Fitting a nanobody to the helices of a bacterial ferritin-like protein

A helical surface rich in glutamate and aspartate poses a chemical problem: a binder must cover its small nonpolar patches without stranding the neighbouring charges away from water. The target here, a bacterial ferritin-like domain-containing protein, presents such a surface to a nanobody. All structures and binding effects below come from calculation, not experiment.

Target sequence: MPESKTLHELFVDELKDAYDAEKQLVKALRKMSSSATHPDLSDAFATHLEETNGQVAILEEVFEILDMRPRGKHCPGIAGIIEEGNEAMEEIEKSPVLDAALCGGGKRAEHYEIAAYTTLVAMANQLGLSDASERLQAILDQEIATDAKLDVLAEALLPLAAAEGGEEEGEDDEEEQEDEEEAAPAPKKSAAKKATAKKSSKR

Starting nanobody: QVQLVESGGGLVQPRGSLRLSCAASGFTDDPFMMSWYRQAPGKEREMVSTILIRIDVTNYSDSVKGRFTISRDNAKNTVYLHMNSLKPEDTAVYYCNAASRSSNPWGQGTQVTVSS

A model of the two together, with the target as the first chain:
């Protein structure tokens, strides 16, 4: 049954939705970083993972401003975007084509968040919650910058995906690529590198 | 032109202190975040500290927490990294990064060497 709600109640519901969305994205960004083969893309996801951890903490400050305990409300919108990214990683082997798909999925996630935080900032301003609004704006600024970074990356990634590299046509077996474009051997062991860079510095 | 100019690196004894500076200029929109990273020889670049300028929220890697402090000159787009209780493992090239809506440049780096 639909209920009457105030703008403040809507703001709180959307804040809980954003909080859950950020927690889901922390997990997704880790997986995307490890699945990306282009080092700049992998690094962009790892960097944004750390920014997203910071955004969770900032949202907790916003809940504190409202005299509320931080609580999430399941965010189906971001869950659907994340599921599409998971499908790409399951269906496409690691390659420049997967990198292009991950970059596009990341961009979809960023635009979802930009819309969400733009709306949250506007609601906070209407409600006179200036301290909350400033914090939400700081998060929004980070999402806009990440979206712009993904545009620059896409310009580099799409030609690589389209070329299939004369040296590696992922579907063609007859071309024994010399994989001497050693860009990848540094991530040495088989696993994700930037996230594992943090892990390897702990070893 | 958008520029980040780092300074203040040098050779220092263990347990000594240094202050790094990073001056940002040429931004068409002011940075909302400034950061320090470092890269030791043979290692990957790692985050050291960040500051979200709008709300003065700072963050530190575990390896420097309690020893390093990031701060900002409110009148300028300049950030500092105050490094205390320096250890040989802090030896690295330190890089400044600034993010605005239109750009996310890096500085050239400044060498910090802590003698063992």
């Amino acid at each position: 049954m639909p209920e009457s709600k105030t703008l403040h109640e809507l703001f709180v519901d959307e804040l809980k939705d954003a909080y859950d969305a950020e927690k889901q994205l922390v997990k997704a960004l880790r997986k995307m970083s490890s699945s990306a083969t282009h080092p700049d893309l992998s690094d962009a996801f790892a960097t944004h993972l750390e920014e997203t951890n910071g955004q969770v903490a900032i949202l907790e400050e916003v809940f504190e401003i409202l005299d509320m305990r931080p609580r999430g409300k399941h965010c189906p919108g971001i869950a659907g975007i994340i599921e599409e990214g998971n499908e790409a990683m399951e269906e496409i082997e690691k390659s420049p084509v997967l990198d292009a798909a991950l970059c596009g999925g990341g961009k979809r996630a960023e635009h979802y968040e930009i819309a969400a935080y733009t709306t949250l900032v506007a609601m906070a301003n209407q409600l006179g919650l200036s301290d909350a609004s400033e914090r939400l704006q700081a998060i929004l600024d980070q999402e806009i910058a990440t979206d712009a970074k993904l545009d620059v990356l896409a310009e580099a990634l799409l030609p690589l995906a389209a070329a299939e590299g004369g040296e590696e046509e992922g579907e063609d077996d007859e071309e024994e690529q010399e994989d001497e474009e050693e860009a990848a051997p540094a991530p040495k062991k088989s696993a994700a590198k930037k996230a594992t860079a943090k892990k390897s510095s702990k070893r | 032109q958008v520029q980040l100019v780092e300074s203040g690196g040098g050779l220092v004894q263990p347990r000594g202190s240094l202050r790094l500076s990073c001056a940002a200029s040429g931004f068409t929109d002011d940075p909302f975040m400034m950061s320090w990273y470092r890269q030791a020889p043979g290692k990957e670049r790692e985050m050291v500290s960040t500051i979200l300028i709008r709300i003065d929220v700072t963050n530190y890697s575990d390896s420097v927490k309690g020893r390093f402090t990031i701060s900002r000159d409110n009148a300028k787009n300049t950030v500092y990294l105050h490094m205390n209780s320096l250890k040989p493992e802090d030896t690295a090239v330190y890089y400044c990064n600034a993010a605005s809506r239109s750009s996310n440049p890096w500085g050239q780096g400044t060498q910090v060497t802590v003698s063992s």

Residues are numbered sequentially along each chain, not by an antibody scheme. Initially, the binder's Phe32 in CDR1 rests on target Asp141 and Ala145. In CDR2, Leu52 meets target Gln142, and Ile55 covers target Ile58, Glu134, Arg135 and Ala138. Binder Arg54 (CDR2) and Arg101 (CDR3) both form salt bridges with target Asp141. Each round mutates the working design, the best binder so far.

As long as p.Phe32Val + p.Ala99Met is included, the binder is predicted to outbind the starting design. The smaller Val32 keeps target Asp141 and exchanges Ala145 for Gln142, while Met99 in CDR3 reaches Ala145 from a previously idle position. The pose shifts, and binder Arg54 gains a salt bridge with target Glu134. Neither mutation can be credited alone, and both are carried forward.

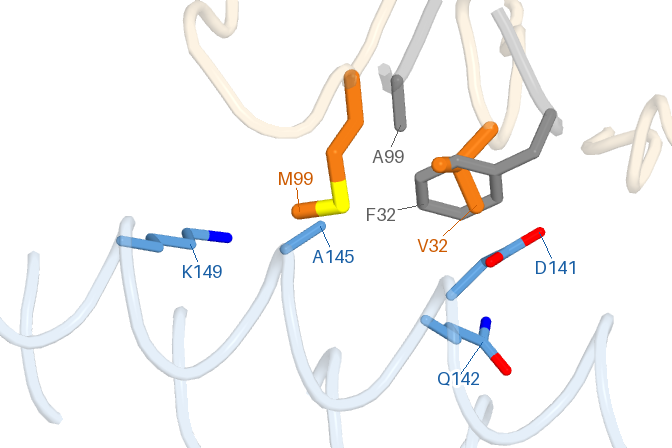
p.Phe32Val + p.Ala99Met near Asp141, Gln142, Ala145 and Lys149, with old side chains gray, new ones orange and target residues blue. Each close-up shows one of several predicted models, with close polar atoms joined by dashes; the text follows the consensus of the predictions, so the two can differ.

Basically, p.Met33Tyr + p.Arg54Asn + p.Ile55Phe pushes predicted binding sharply downward. No reliable pose emerges. Met33 in CDR1 only grazed the target, but Arg54 paired with target Glu134 and Asp141, and Ile55 lay on Ile58 and Ala138. Lost charge pairing or crowding by the new rings could be responsible. The working design stands.

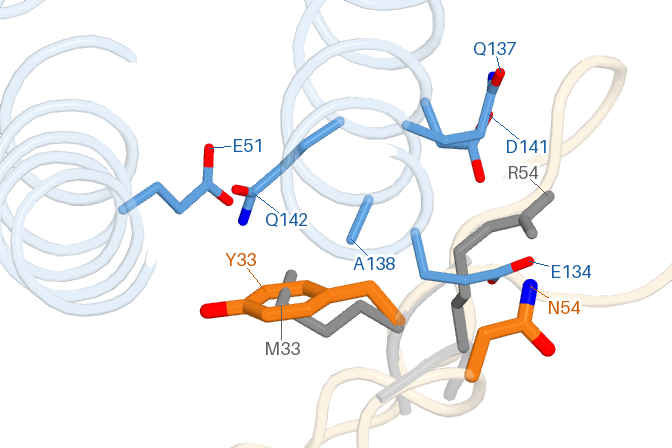
p.Met33Tyr + p.Arg54Asn, overlaid on the earlier pose near target Glu51, Glu134, Asp141 and Gln142.

Against the working design, the p.Leu52Val variant wins on predicted affinity by a wide margin. Leu52 pressed on target Gln142, whereas Val52 only brushes it, Ile58 and Ala138. As the pose shifts, binder Met33 settles on Gln142, framework Met47 on target Glu50, and Arg54 more closely on Glu134. The shorter side chain probably lets its neighbours seat better. Val52 is kept.

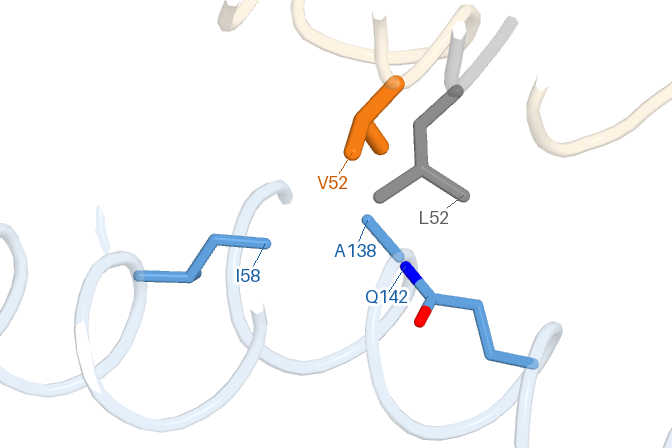
p.Leu52Val beside target Ile58, Ala138 and Gln142.

With p.Arg54Asn + p.Ile55Ser + p.Asn59Glu, predicted binding comes out far weaker than for the working design. The variant cannot be placed confidently. CDR2 gives up both its arginine and its nonpolar cover for target Ile58 and Ala138. Position 59, which merely skimmed target Gly54, also brings negative charge toward an acidic surface. All three are discarded.

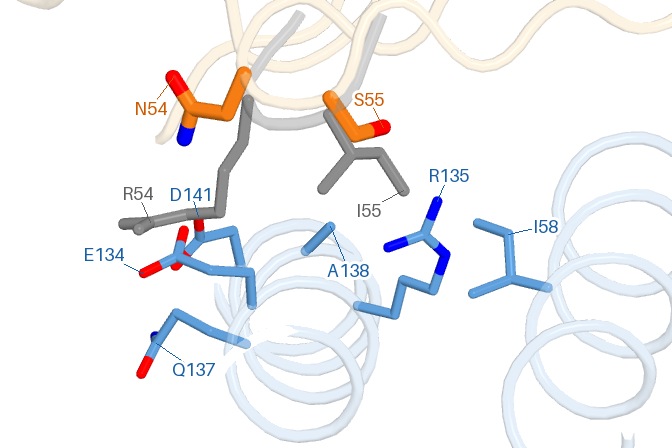
p.Arg54Asn + p.Ile55Ser, overlaid on the earlier pose near target Ile58, Glu134, Ala138 and Asp141.

As long as p.Met99Ser is included, the binder is expected to underperform the working design. Met99 spanned target Glu51, Gln142 and Ala145, while Ser99 hydrogen-bonds to Glu51 and Lys149. The pose moves, costing binder Met33 its contact with Gln142 and Arg101 its salt bridge. Hydrogen bonds that compete with water apparently do not repay the lost packing, so Met99 stays.

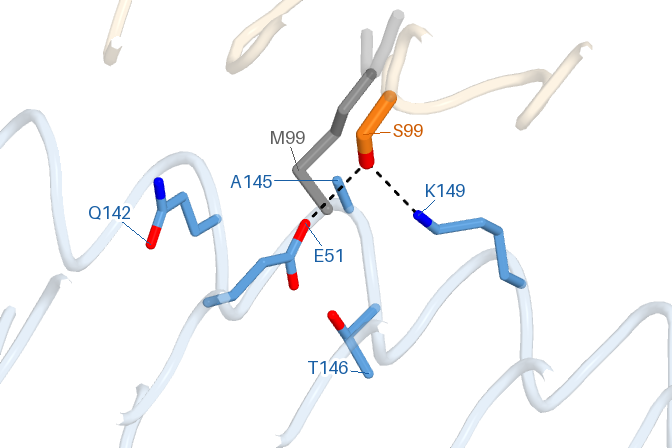
p.Met99Ser among target Glu51, Gln142, Ala145 and Lys149.

Basically, p.Ser100Ala leaves predicted binding about where it was. The pose shifts, but either CDR3 residue makes only glancing contact with target Ala145, suggesting that the hydroxyl contributes little. The working design retains serine.

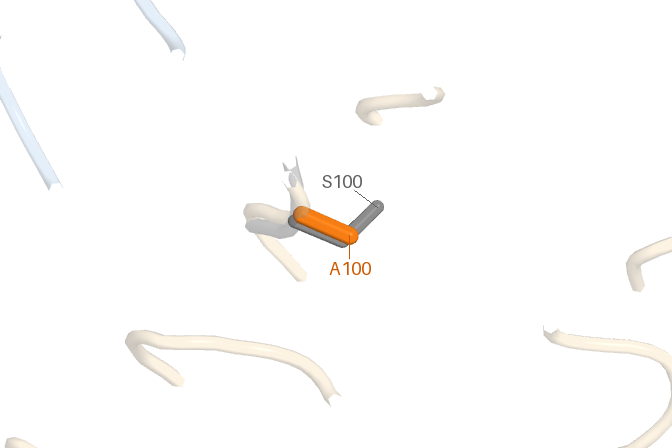
p.Ser100Ala, with no target residue near enough to draw.

Against the working design, the p.Arg54Leu + p.Ile55Ser + p.Val57Ile variant loses heavily on predicted affinity. No dependable pose is found. Leucine cannot pair with target Glu134 or Asp141, and serine offers little to Ile58, which may outweigh enlarging the CDR2 valine that lay against target Glu61. None is adopted.

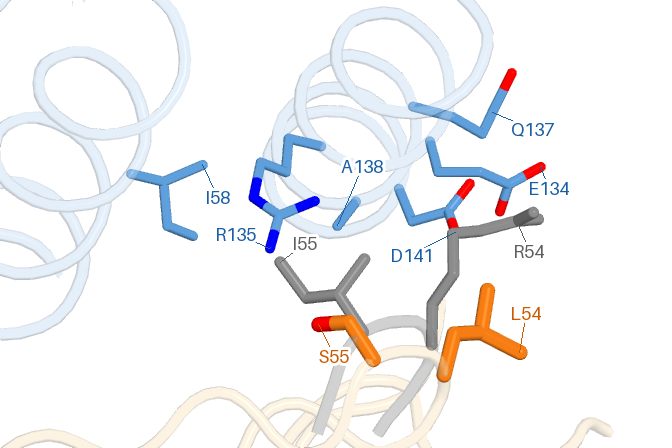
p.Arg54Leu + p.Ile55Ser, overlaid on the earlier pose near target Ile58, Glu134, Ala138 and Asp141.

With p.Ile55Thr + p.Val57Ile + p.Arg101Leu, modelled binding comes out much weaker than for the working design. The nanobody adopts a different pose, in which positions 55 and 57 lose steady contact. Where Arg101 met target Asp141 and Ile144, Leu101 lies on Lys149, Val152 and Leu153. This greasy contact seems a poor exchange for the CDR2 grip, and the set is dropped.

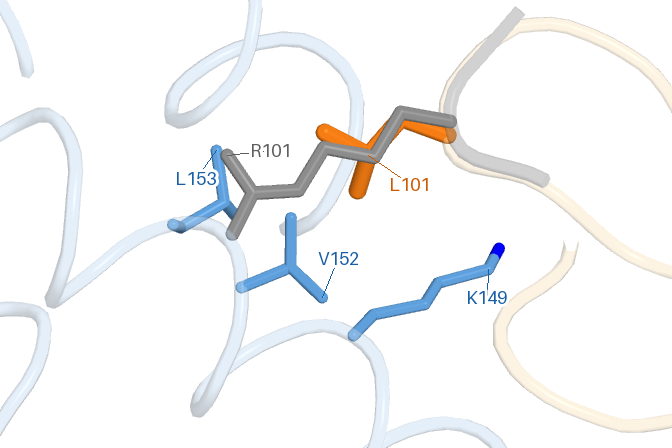
p.Arg101Leu near target Lys149, Val152 and Leu153, with the old binder overlaid on the new pose.

As long as p.Arg54Tyr + p.Arg101Lys + p.Asn104Gln is included, the binder is predicted to fall far short of the working design. Lys101 preserves the salt bridge to target Asp141. In CDR3, Asn104 rested on target Lys149, and Gln104 now hydrogen-bonds to it and to the Ala145 backbone. However, Tyr54 replaces its salt bridges with a hydrogen bond to Asp141, and binder Ile55 leaves Ala138. These CDR2 losses plausibly dominate, and nothing is retained.

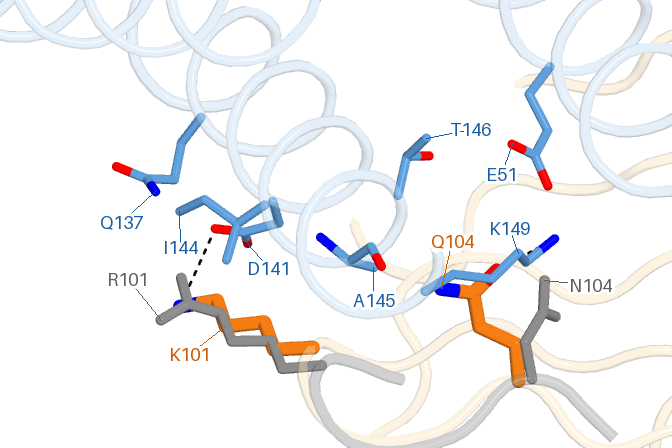
p.Arg101Lys + p.Asn104Gln near target Asp141, Ile144, Ala145 and Lys149.

Basically, p.Arg54Lys pushes computed binding downward. Arg54 bridged target Glu134 and Asp141 while lying along Gln137 and Ala138, but Lys54 holds no steady contact. Positive charge alone is evidently insufficient: arginine's longer reach and broad guanidinium group probably let it engage both acids. Arg54 remains.

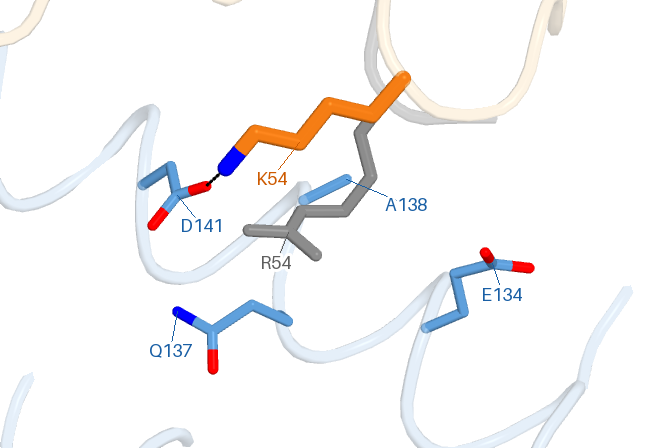
p.Arg54Lys facing target Glu134, Gln137, Ala138 and Asp141.

Against the working design, the p.Arg101Thr variant roughly ties on predicted affinity. Thr101 loses the salt bridge with target Asp141 yet still touches Ile144. That bridge therefore looks dispensable, perhaps because binder Arg54 already serves the same acid. The working design is unchanged.

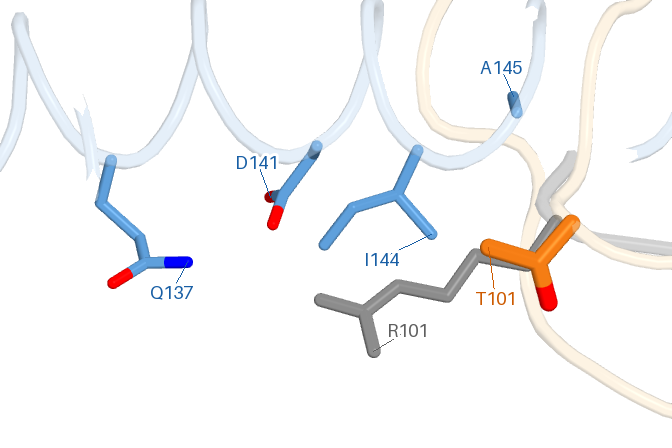
p.Arg101Thr beside target Asp141 and Ile144.

With p.Met99Leu + p.Ser100Pro, predicted binding comes out far below that of the working design. No convincing pose forms. Branched leucine may not follow methionine's path across target Glu51, Gln142 and Ala145, and proline may distort CDR3 at a position that scarcely met the target. Both are set aside.

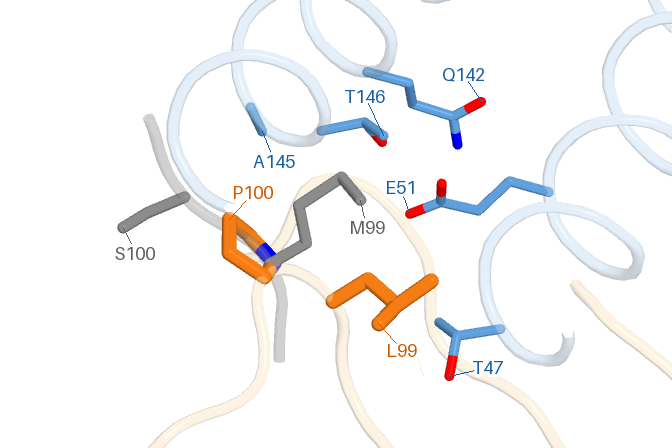
p.Met99Leu + p.Ser100Pro near target Glu51, Gln142 and Ala145.

As long as p.Val32Gly + p.Arg101His is included, the binder is expected to trail the working design badly. Its placement becomes uncertain. Glycine removes the side chain that lay on target Asp141 and Gln142 and may loosen CDR1. Since position 101 tolerates threonine, glycine is the likelier culprit, though histidine is not tested alone. Neither is kept.

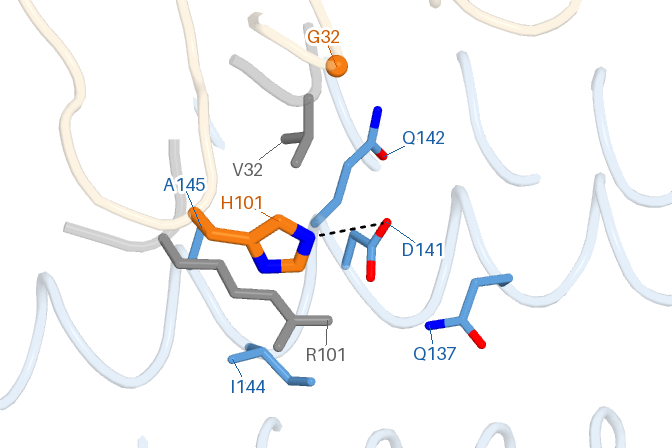
p.Val32Gly + p.Arg101His near target Asp141, Gln142 and Ile144.

Basically, p.Asp30Pro + p.Val57His + p.Ser100Ala pushes predicted binding upward. Val57 simply leaned on target Glu61, whereas His57 hydrogen-bonds to it and lays its ring against Ala57 and Ile58. Position 30 in CDR1 has no steady contact before or after, and Ala100 still just skims target Ala145. Histidine offers the clearest explanation, although removing an acid or stiffening CDR1 could also help. All three enter the working design.

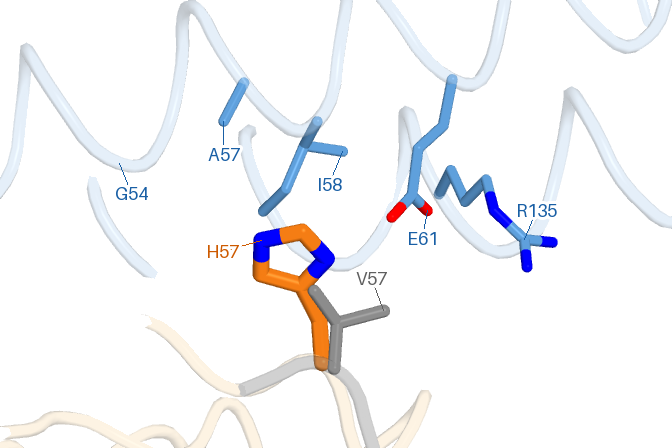
p.Val57His beside target Ala57, Ile58 and Glu61.

Against the working design, the p.Ala100Ile variant loses on predicted affinity. Ile100 makes no more of target Ala145 than alanine did. Binder Ser102 gains contact with target Ala148 and Asn104 hydrogen-bonds to Lys149, but Arg54 loses its packing on Glu134 and Arg101 leaves Ile144. The added bulk seems to disturb other contacts, so Ala100 stays.

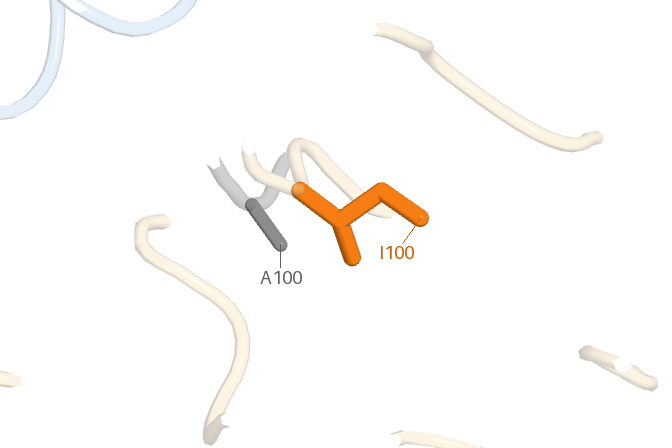
p.Ala100Ile, with no target residue close enough to show.

With p.Arg54Ile + p.Ala100Leu + p.Asn104Arg, computed binding comes out much weaker than for the working design. No trustworthy pose results. The salt bridges to target Glu134 and Asp141 become impossible, position 100 grows bulky, and a positive charge replaces the asparagine beside target Lys149. Each could hurt, and none is carried forward.

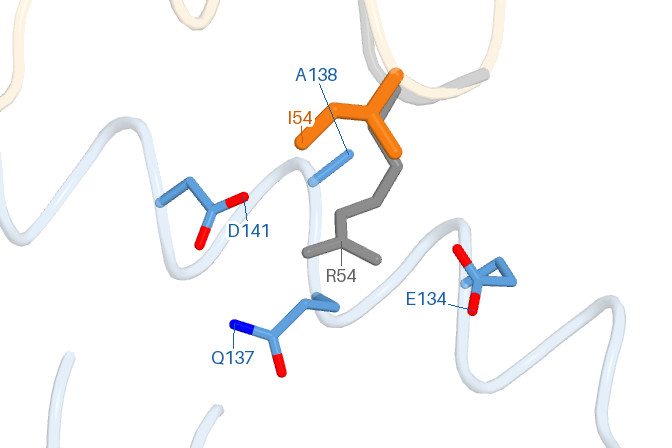
p.Arg54Ile, overlaid on the earlier pose near target Glu134, Gln137, Ala138 and Asp141.

The best design overall carries p.Asp30Pro + p.Phe32Val + p.Leu52Val + p.Val57His + p.Ala99Met + p.Ser100Ala. It has a confidently modelled interface and is predicted to bind far better than the starting nanobody.

Final nanobody: QVQLVESGGGLVQPRGSLRLSCAASGFTDPPVMMSWYRQAPGKEREMVSTIVIRIDHTNYSDSVKGRFTISRDNAKNTVYLHMNSLKPEDTAVYYCNAMARSSNPWGQGTQVTVSS

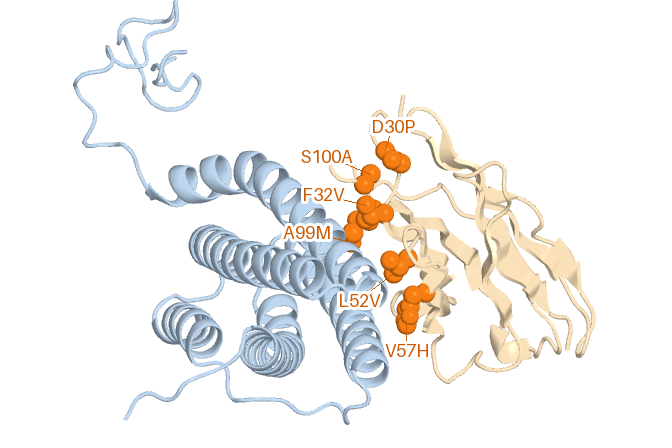
The whole final complex, with the target pale blue, the binder pale orange and side chains that differ from the start as orange spheres.

For this target, the predictions favor arginine at binder position 54, spanning target Glu134 and Asp141, with isoleucine at 55 covering Ile58 and Ala138, although 55 is never changed alone. They favor compact valines at 32 and 52, a long, flexible methionine at 99 across target Glu51, Gln142 and Ala145, and probably histidine at 57 to partner Glu61. Binder Met33, Met47 and Asn104 add support, and position 101 can rest on target Ile144 without needing a charge. The changes to avoid are replacing Arg54, even with lysine, trading nonpolar packing at 55 or 99 for small polar groups, and enlarging position 100 beyond alanine or serine.